Side-chain edits to a minibinder against a Leptotrichiaceae MBL fold metallo-hydrolase

The surface this binder covers lies near the C-terminus of the target sequence, an MBL fold metallo-hydrolase from Leptotrichiaceae. Two helical stretches and nearby loops present a tryptophan, several tyrosines and some aliphatic side chains, along with lysines and a glutamate. The 69-residue binder meets them with its first two helices.

Target sequence: MEIIRFENYDYISNTYIIKSEDKIYVVDPGSKDMSRVIEYLKENKLDLTAILLTHGHFDHILGLPEILTYKNVDVYIYDTEKDFLFDEKLSVLLWAQTNQSYLNPCLENANIITLKEGDIVDKFEIIHTPGHTSGSICYYNSEDKILISGDTMFKNGYGRVDLPTGSSEDMWKSIGKILKLDKETVIYPGHGDDTTVSKEYSFYYAGY

Starting binder: QAAEKNRLLYLSVRRHFFDVFLKSDDEDLDEEAVRVFASFEEYYNKNRGDVLAELAEEYKKRLREIFSR

The predicted pose of the binder on its target:
Amino acid sequence: MEIIRFENYDYISNTYIIKSEDKIYVVDPGSKDMSRVIEYLKENKLDLTAILLTHGHFDHILGLPEILTYKNVDVYIYDTEKDFLFDEKLSVLLWAQTNQSYLNPCLENANIITLKEGDIVDKFEIIHTPGHTSGSICYYNSEDKILISGDTMFKNGYGRVDLPTGSSEDMWKSIGKILKLDKETVIYPGHGDDTTVSKEYSFYYAGY
Amino acid sequence: QAAEKNRLLYLSVRRHFFDVFLKSDDEDLDEEAVRVFASFEEYYNKNRGDVLAELAEEYKKRLREIFSR
């Protein structure tokens, strides 16, 4: 499984392209300008299979109109996080200086597939990791030792918990769930550089 | 310095929380440990990072009790 990171220029979130054999995923299309992602798909003749969402904040979903116009593929999101796609207060869309009318046209014709804890998408097992949002998830490939963590865990940090549906209690539980994973697991976060479970374990546990 | 002392006290309580969570296979004990630690963190944030050593020891004791079950 190959992962390509695109750090978005507008809100500094990460969008990923995932190559899993002949299946191609876009994770968290978080910018109003997805041109680099689309150009990469075209230049490499990659046939987009689906969009994978870690959570429903604006800086992870703003690219949905552009990507779905390019190819109208399935959009995966956690069951209760689906509400964020249709509620600009939950997604905090105002911070992108736009409103729900920007997203609604592409969503009217989208095939949104909801996920729950333990579901399987390709080689990923879904881990429910609430805290940043109540419906935040990680995509875990135990065979290749890959975790797509969204805004639950960053390198030397974790997502804020003070926005709608956030919970500090849930976040600490979710951090603990991630730290129990295979220590060699590479973590690809929603912001910043990749890390490993081993490195974050040292950060959280060995701090004294 | 007081700030460094407070940071070390916070981290010592956090380490005790992870002693329970990372070494336990019991979901009910894990949830209890989360509630204890979240309570401590709320106190820490409400008091602008000031920590009484006595309170930190109380929270560590509660976490050790959970771990010993």

Every structure and outcome here comes from computational prediction, with nothing measured at the bench. Each mutant is made from, and compared with, the best design so far, which I call the template.

1. With F18L/F21W, the predicted affinity of the binder for the target falls. Both edits are in helix 1. Binder Phe18 lies against target Trp172, Ile175, Leu179, Tyr204 and Tyr205, whereas leucine reaches only the tyrosines. Tryptophan at 21 keeps the old contacts with target Lys173, Gly176 and Lys180, gaining nothing for its bulk. This pair alone cannot tell us which edit is responsible.

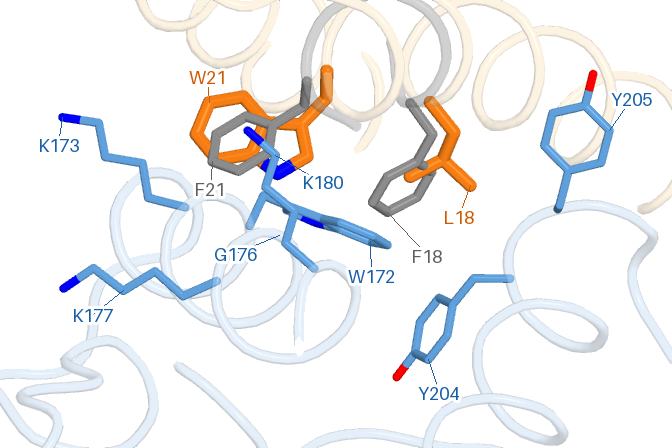
F18L/F21W near target Trp172, Lys173, Tyr204 and Tyr205, with old side chains gray, new ones orange and target residues blue. Dashes in these pictures mark polar contacts in a single prediction; the text follows the consensus of the predictions, so the two can differ.

2. In the L11F/S24D mutant, predicted recognition of the target is intact. Position 11 in helix 1 touches target Gly207 with either side chain. Loop residue 24 loses its backbone hydrogen bond to target Lys180, but binder Asp25 picks up a salt bridge to that lysine, which may compensate. The template is unchanged.

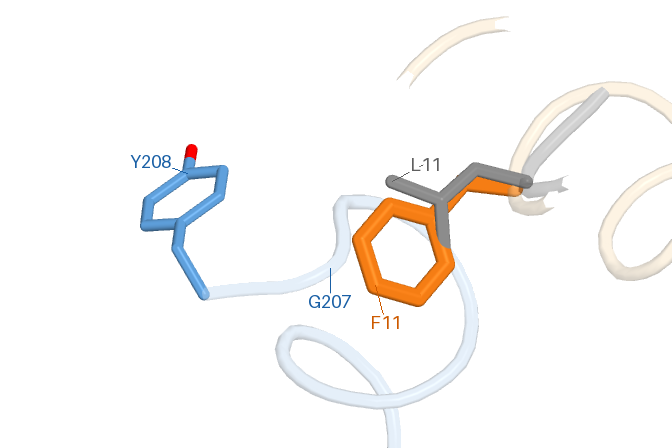
L11F beside target Gly207 and Tyr208.

3. As a result of E31D, affinity is predicted to be gained. The shorter acid in helix 2 keeps the salt bridge to target Lys173. Binder Glu27 now pairs with that lysine too, and binder Arg7 hydrogen bonds to the backbone of target Gly207, so the benefit may come from a small resettling of the interface. This becomes the template.

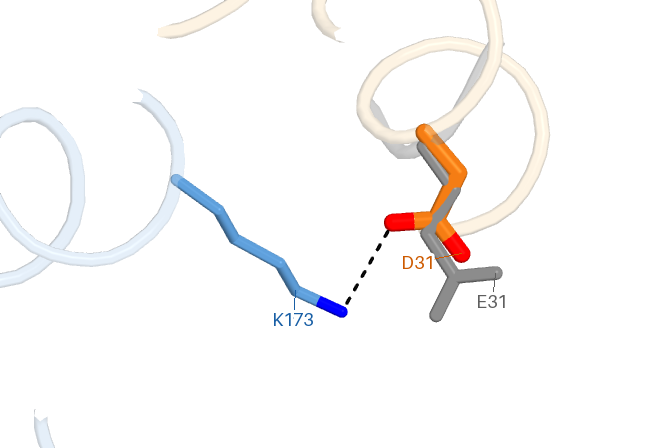
E31D beside target Lys173.

4. The binder bearing F21D/V34Q is expected to engage the target far less tightly than the template does. Binder Phe21 and Val34 both lie against target Lys173, with the valine also touching Glu169. The mutant cannot be placed reliably, so its contacts are unknown. Making both side chains polar plausibly removes cover from the hydrocarbon stems of those target residues.

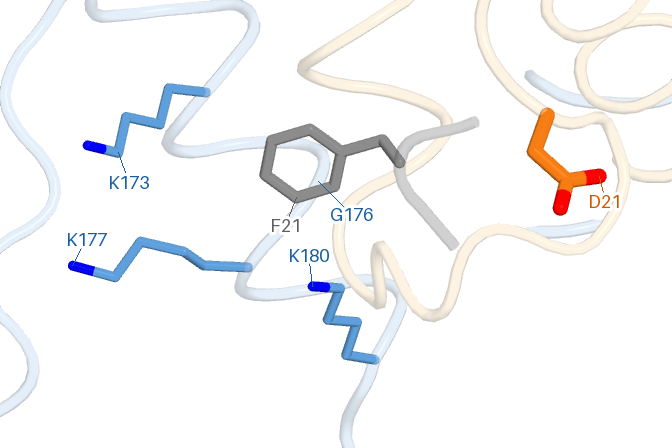
F21D laid onto the template's pose, near target Lys173, Gly176, Lys177 and Lys180.

5. The computed affinity conferred by F21Y trails that of the template. Tyrosine keeps the phenylalanine's contacts and adds a hydrogen bond to the backbone of target Lys173. However, binder Leu22 loses target Tyr205, and binder Glu27 loses its salt bridge. Accommodating the hydroxyl may cost more than the new bond returns.

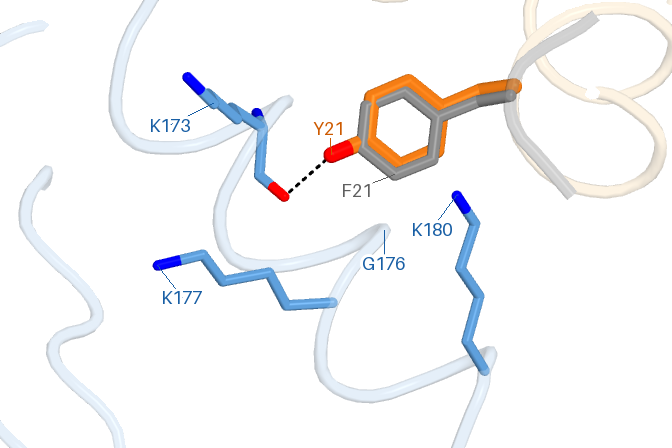
F21Y beside target Lys173, Gly176, Lys177 and Lys180.

6. When it comes to V34I/F37E, predicted binding gets much worse. In the template's helix 2, Val34 touches target Glu169 and Lys173, and Phe37 rests on target Trp172. No dependable pose emerges for the mutant. Replacing an aromatic neighbor of the tryptophan with a charge looks like the harsher change, though neither edit is tested alone.

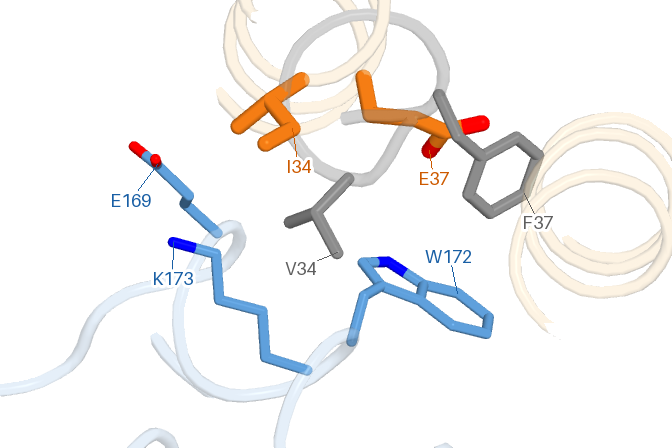
V34I/F37E near target Glu169, Trp172 and Lys173.

7. With F17Y/A38V, predicted affinity rises sharply. Binder Tyr17 still lies against target Trp172 and now also hydrogen bonds to its backbone. In helix 2, Val38 extends the alanine's contact with target Glu169 to Ser168. Either or both could explain the gain, which comes despite lost salt bridges from binder Glu27 and Asp30. Both edits enter the template.

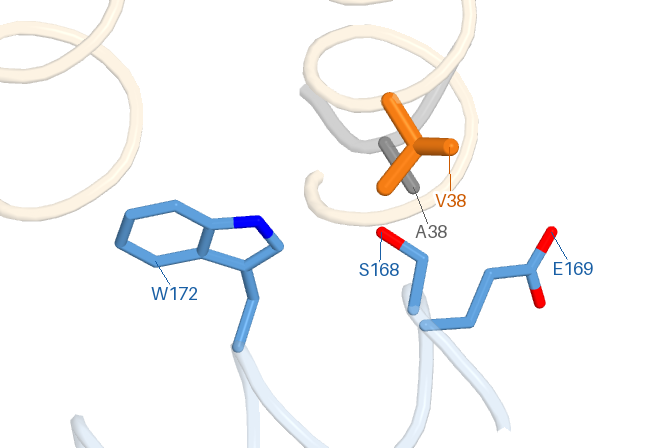
A38V beside target Ser168, Glu169 and Trp172.

8. In the F18M mutant, modelled recognition of the target is poorer. Methionine keeps most of the ring's partners but misses target Ile175. Elsewhere, binder Phe21 slips off target Lys177, while binder Glu41 gains a hydrogen bond to target Tyr158. These mixed changes do not settle the cause, though ordering a flexible methionine may carry a cost.

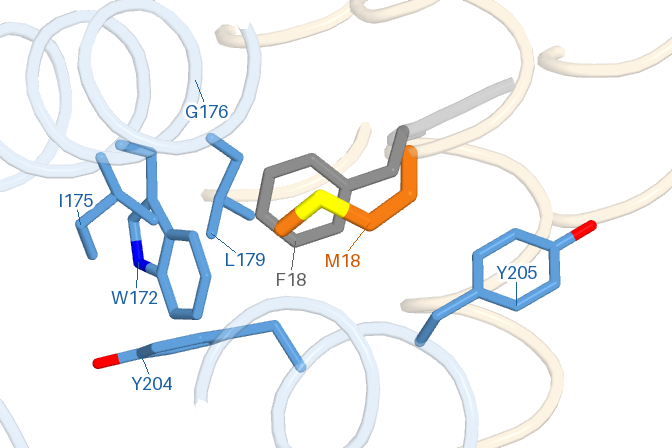
F18M among target Trp172, Ile175, Leu179, Tyr204 and Tyr205.

9. As a result of F21A/D30I, the binder gains predicted affinity. Alanine gives up the ring's packing but keeps the backbone hydrogen bond to target Lys180. In helix 2, where Asp30 has no lasting contact, isoleucine reaches target Lys173. Binder Lys23 also gains a hydrogen bond to target Tyr205. The isoleucine may take over part of the ring's job, so the edits could be cooperating. Both are carried forward.

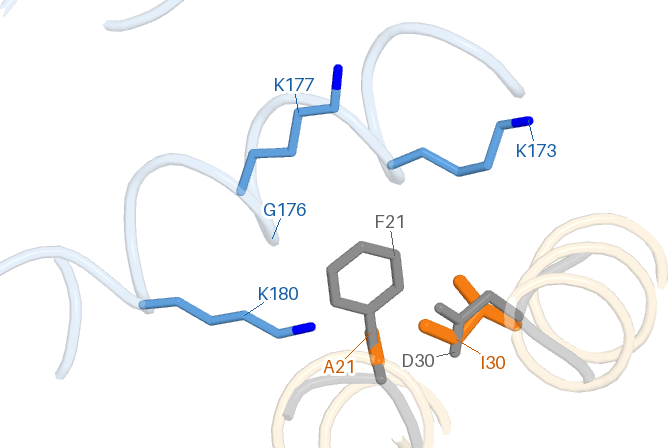
F21A/D30I near target Lys173, Gly176, Lys177 and Lys180.

10. The binder bearing Y10Q/L22I is predicted to hold the target far less tightly than the template does. Binder Tyr10 only grazes target Trp172, whereas Leu22 fits against target Gly176, Leu179, Tyr201 and Tyr205. The mutant has no trustworthy pose. A beta-branched side chain may fit that patch badly, but the loss of Tyr10 could matter too.

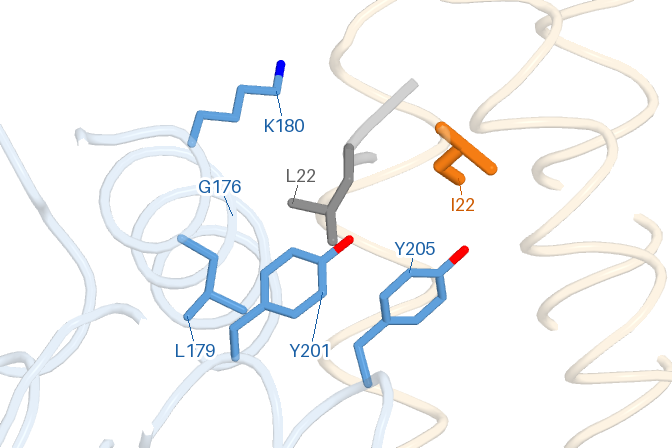
L22I laid onto the template's pose, near target Gly176, Leu179, Tyr201 and Tyr205.

11. The affinity expected from R14P trails the template's by a wide margin. Binder Arg14 lies along target Trp172 and Tyr204 and hydrogen bonds to the backbone of target Phe203 and Tyr204. Proline cannot supply those bonds and probably distorts helix 1 as well. No reliable complex is predicted.

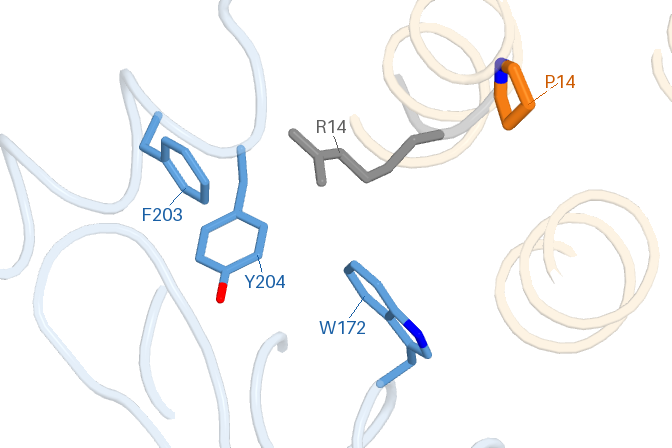
R14P near target Trp172, Phe203 and Tyr204.

12. As for Y10V/R15F, computed binding gets much worse. Binder Arg15 hydrogen bonds to the backbone of target Tyr205 and leans on that residue and Tyr208. In the mutant the binder shifts, and neither new side chain holds a contact. Phenylalanine's inability to replace that hydrogen bond is a plausible cause, but position 10 again changes alongside.

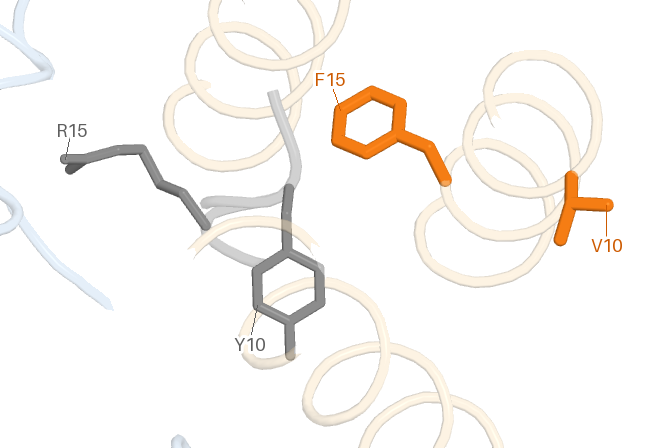
Y10V/R15F, with the old binder laid onto the new pose and no target residue close enough to draw.

13. With V34A, predicted affinity stays about where it is. Alanine still touches target Lys173 but lets go of Glu169, which binder Arg35 now contacts instead. The full bulk of valine seems dispensable here. With no gain, the template keeps Val34.

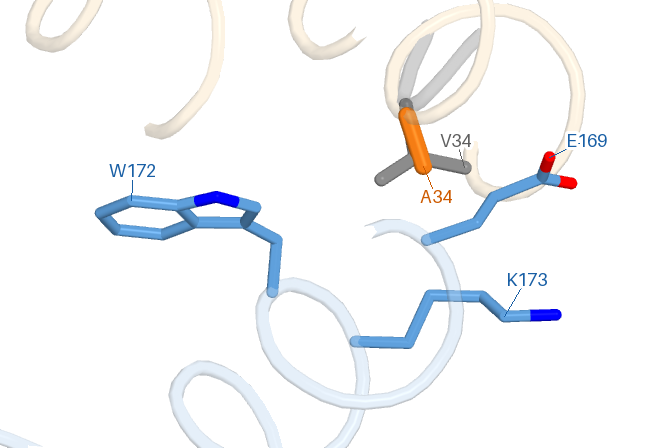
V34A near target Glu169, Trp172 and Lys173.

14. In the F18L mutant, recognition of the target is predicted to be intact. Leucine again keeps target Tyr204 and Tyr205 while losing Trp172, Ile175 and Leu179. Methionine retains more and fares worse, so contacts alone do not explain this position. The result casts suspicion on F21W in the first mutant, although the template has since changed. Phe18 stays.

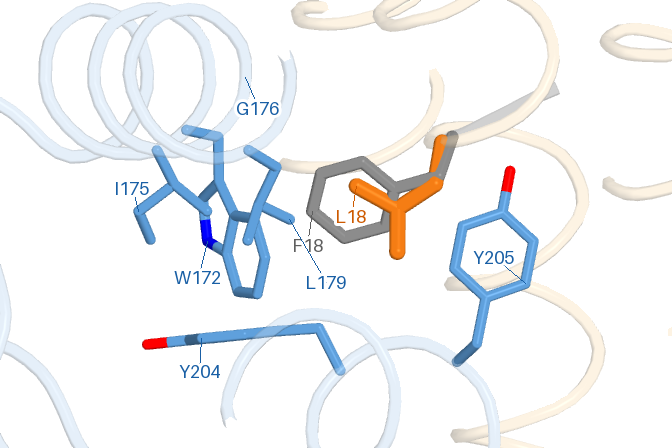
F18L among target Trp172, Ile175, Leu179, Tyr204 and Tyr205.

15. As a result of D50G, modelled affinity is gained. This binder loop position has no persistent contact with the target before or after, so the interface offers no explanation. Glycine may simply let the loop turn more comfortably. The edit joins the template.

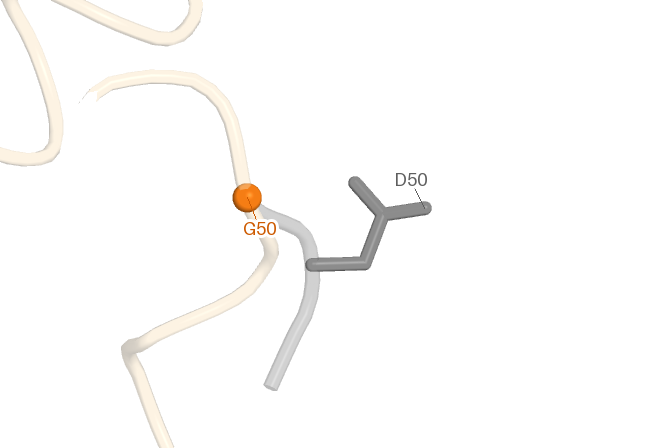
D50G, with the old binder laid onto the new pose and no target residue close enough to draw.

16. The binder bearing Y17I is expected to engage the target far less tightly than the template does. Isoleucine loses both the packing against target Trp172 and the hydrogen bond to its backbone. Farther along helix 1, Leu22 and Lys23 stop packing against target Tyr205. The aromatic ring appears to help seat this whole stretch.

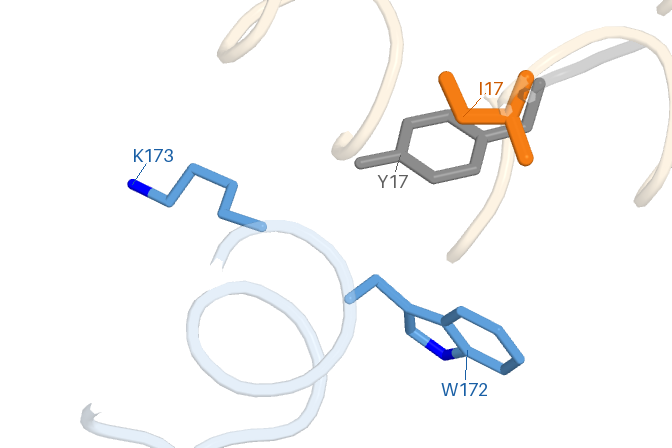
Y17I near target Trp172 and Lys173.

17. The predicted affinity conferred by D19Q/L22R falls far short of the template's. Position 19 shifts its hydrogen bond to the backbone of target Tyr205. Arginine at 22 hydrogen bonds to target Tyr201 but abandons Gly176 and Leu179. Binder Arg14, Arg15 and Tyr17 also lose bonds to the target backbone. The new polar contacts seem a poor trade for hydrophobic fit, though the edits are not separated.

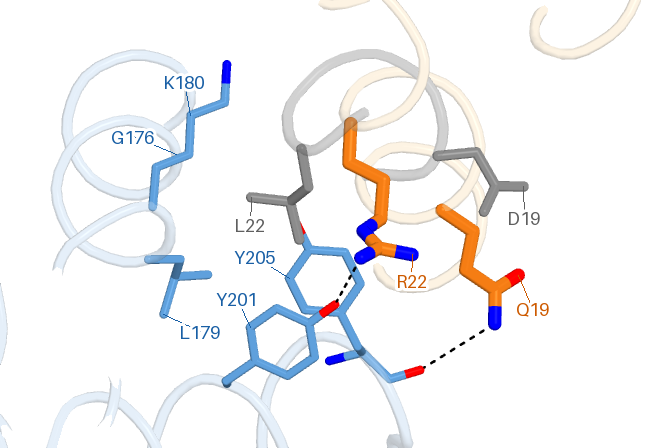
D19Q/L22R near target Gly176, Leu179, Tyr201 and Tyr205.

18. When it comes to F37D/E41S, predicted binding gets much worse. Binder Phe37 and Glu41 both press on target Trp172 from helix 2, and the glutamate hydrogen bonds to it. The mutant cannot be positioned with confidence. Short polar replacements probably leave the tryptophan poorly covered.

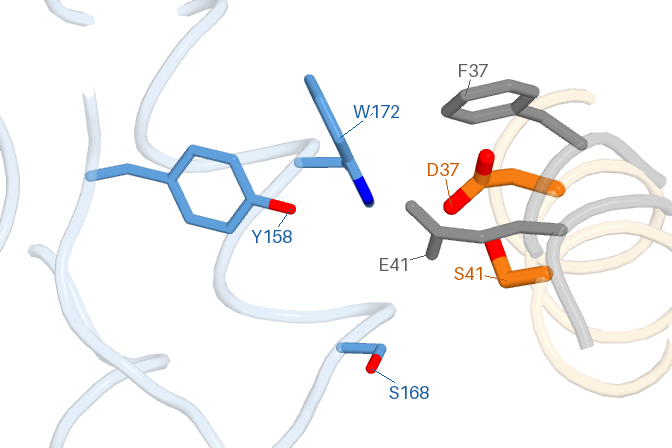
F37D/E41S laid onto the template's pose, near target Tyr158, Ser168 and Trp172.

The best design overall is mutant 15, which carries F17Y/F21A/D30I/E31D/A38V/D50G. It is predicted to bind far better than the start, with a confidently modelled interface.

Final binder: QAAEKNRLLYLSVRRHYFDVALKSDDEDLIDEAVRVFVSFEEYYNKNRGGVLAELAEEYKKRLREIFSR

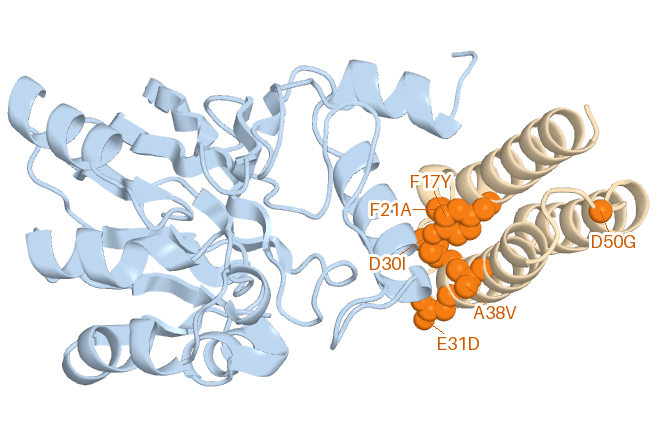
The final complex, with the target pale blue, the binder pale orange and side chains that differ from the start as orange spheres.

So what does this target want? The predictions favor surrounding its Trp172 with binder Arg14, Tyr17, Phe18, Phe37 and Glu41. Position 17 does best with an aromatic ring, and tyrosine there, paired with Val38, gives the largest step up. Position 18 accepts leucine in the later template, while methionine does worse than phenylalanine. Binder Arg14 and Arg15 bond to the target backbone, and Leu22 covers the patch around target Leu179 and Tyr205, although the evidence for positions 15, 22, 37 and 41 comes only from paired edits.

Around target Lys173, the predictions favor binder Asp31 and the combination of a small Ala21 with a hydrophobic Ile30, with valine or alanine at 34. Away from the interface, they prefer glycine at 50. They argue against proline at 14, isoleucine at 17, rings larger than phenylalanine at 21, and combinations that put a charge at 21, 22 or 37.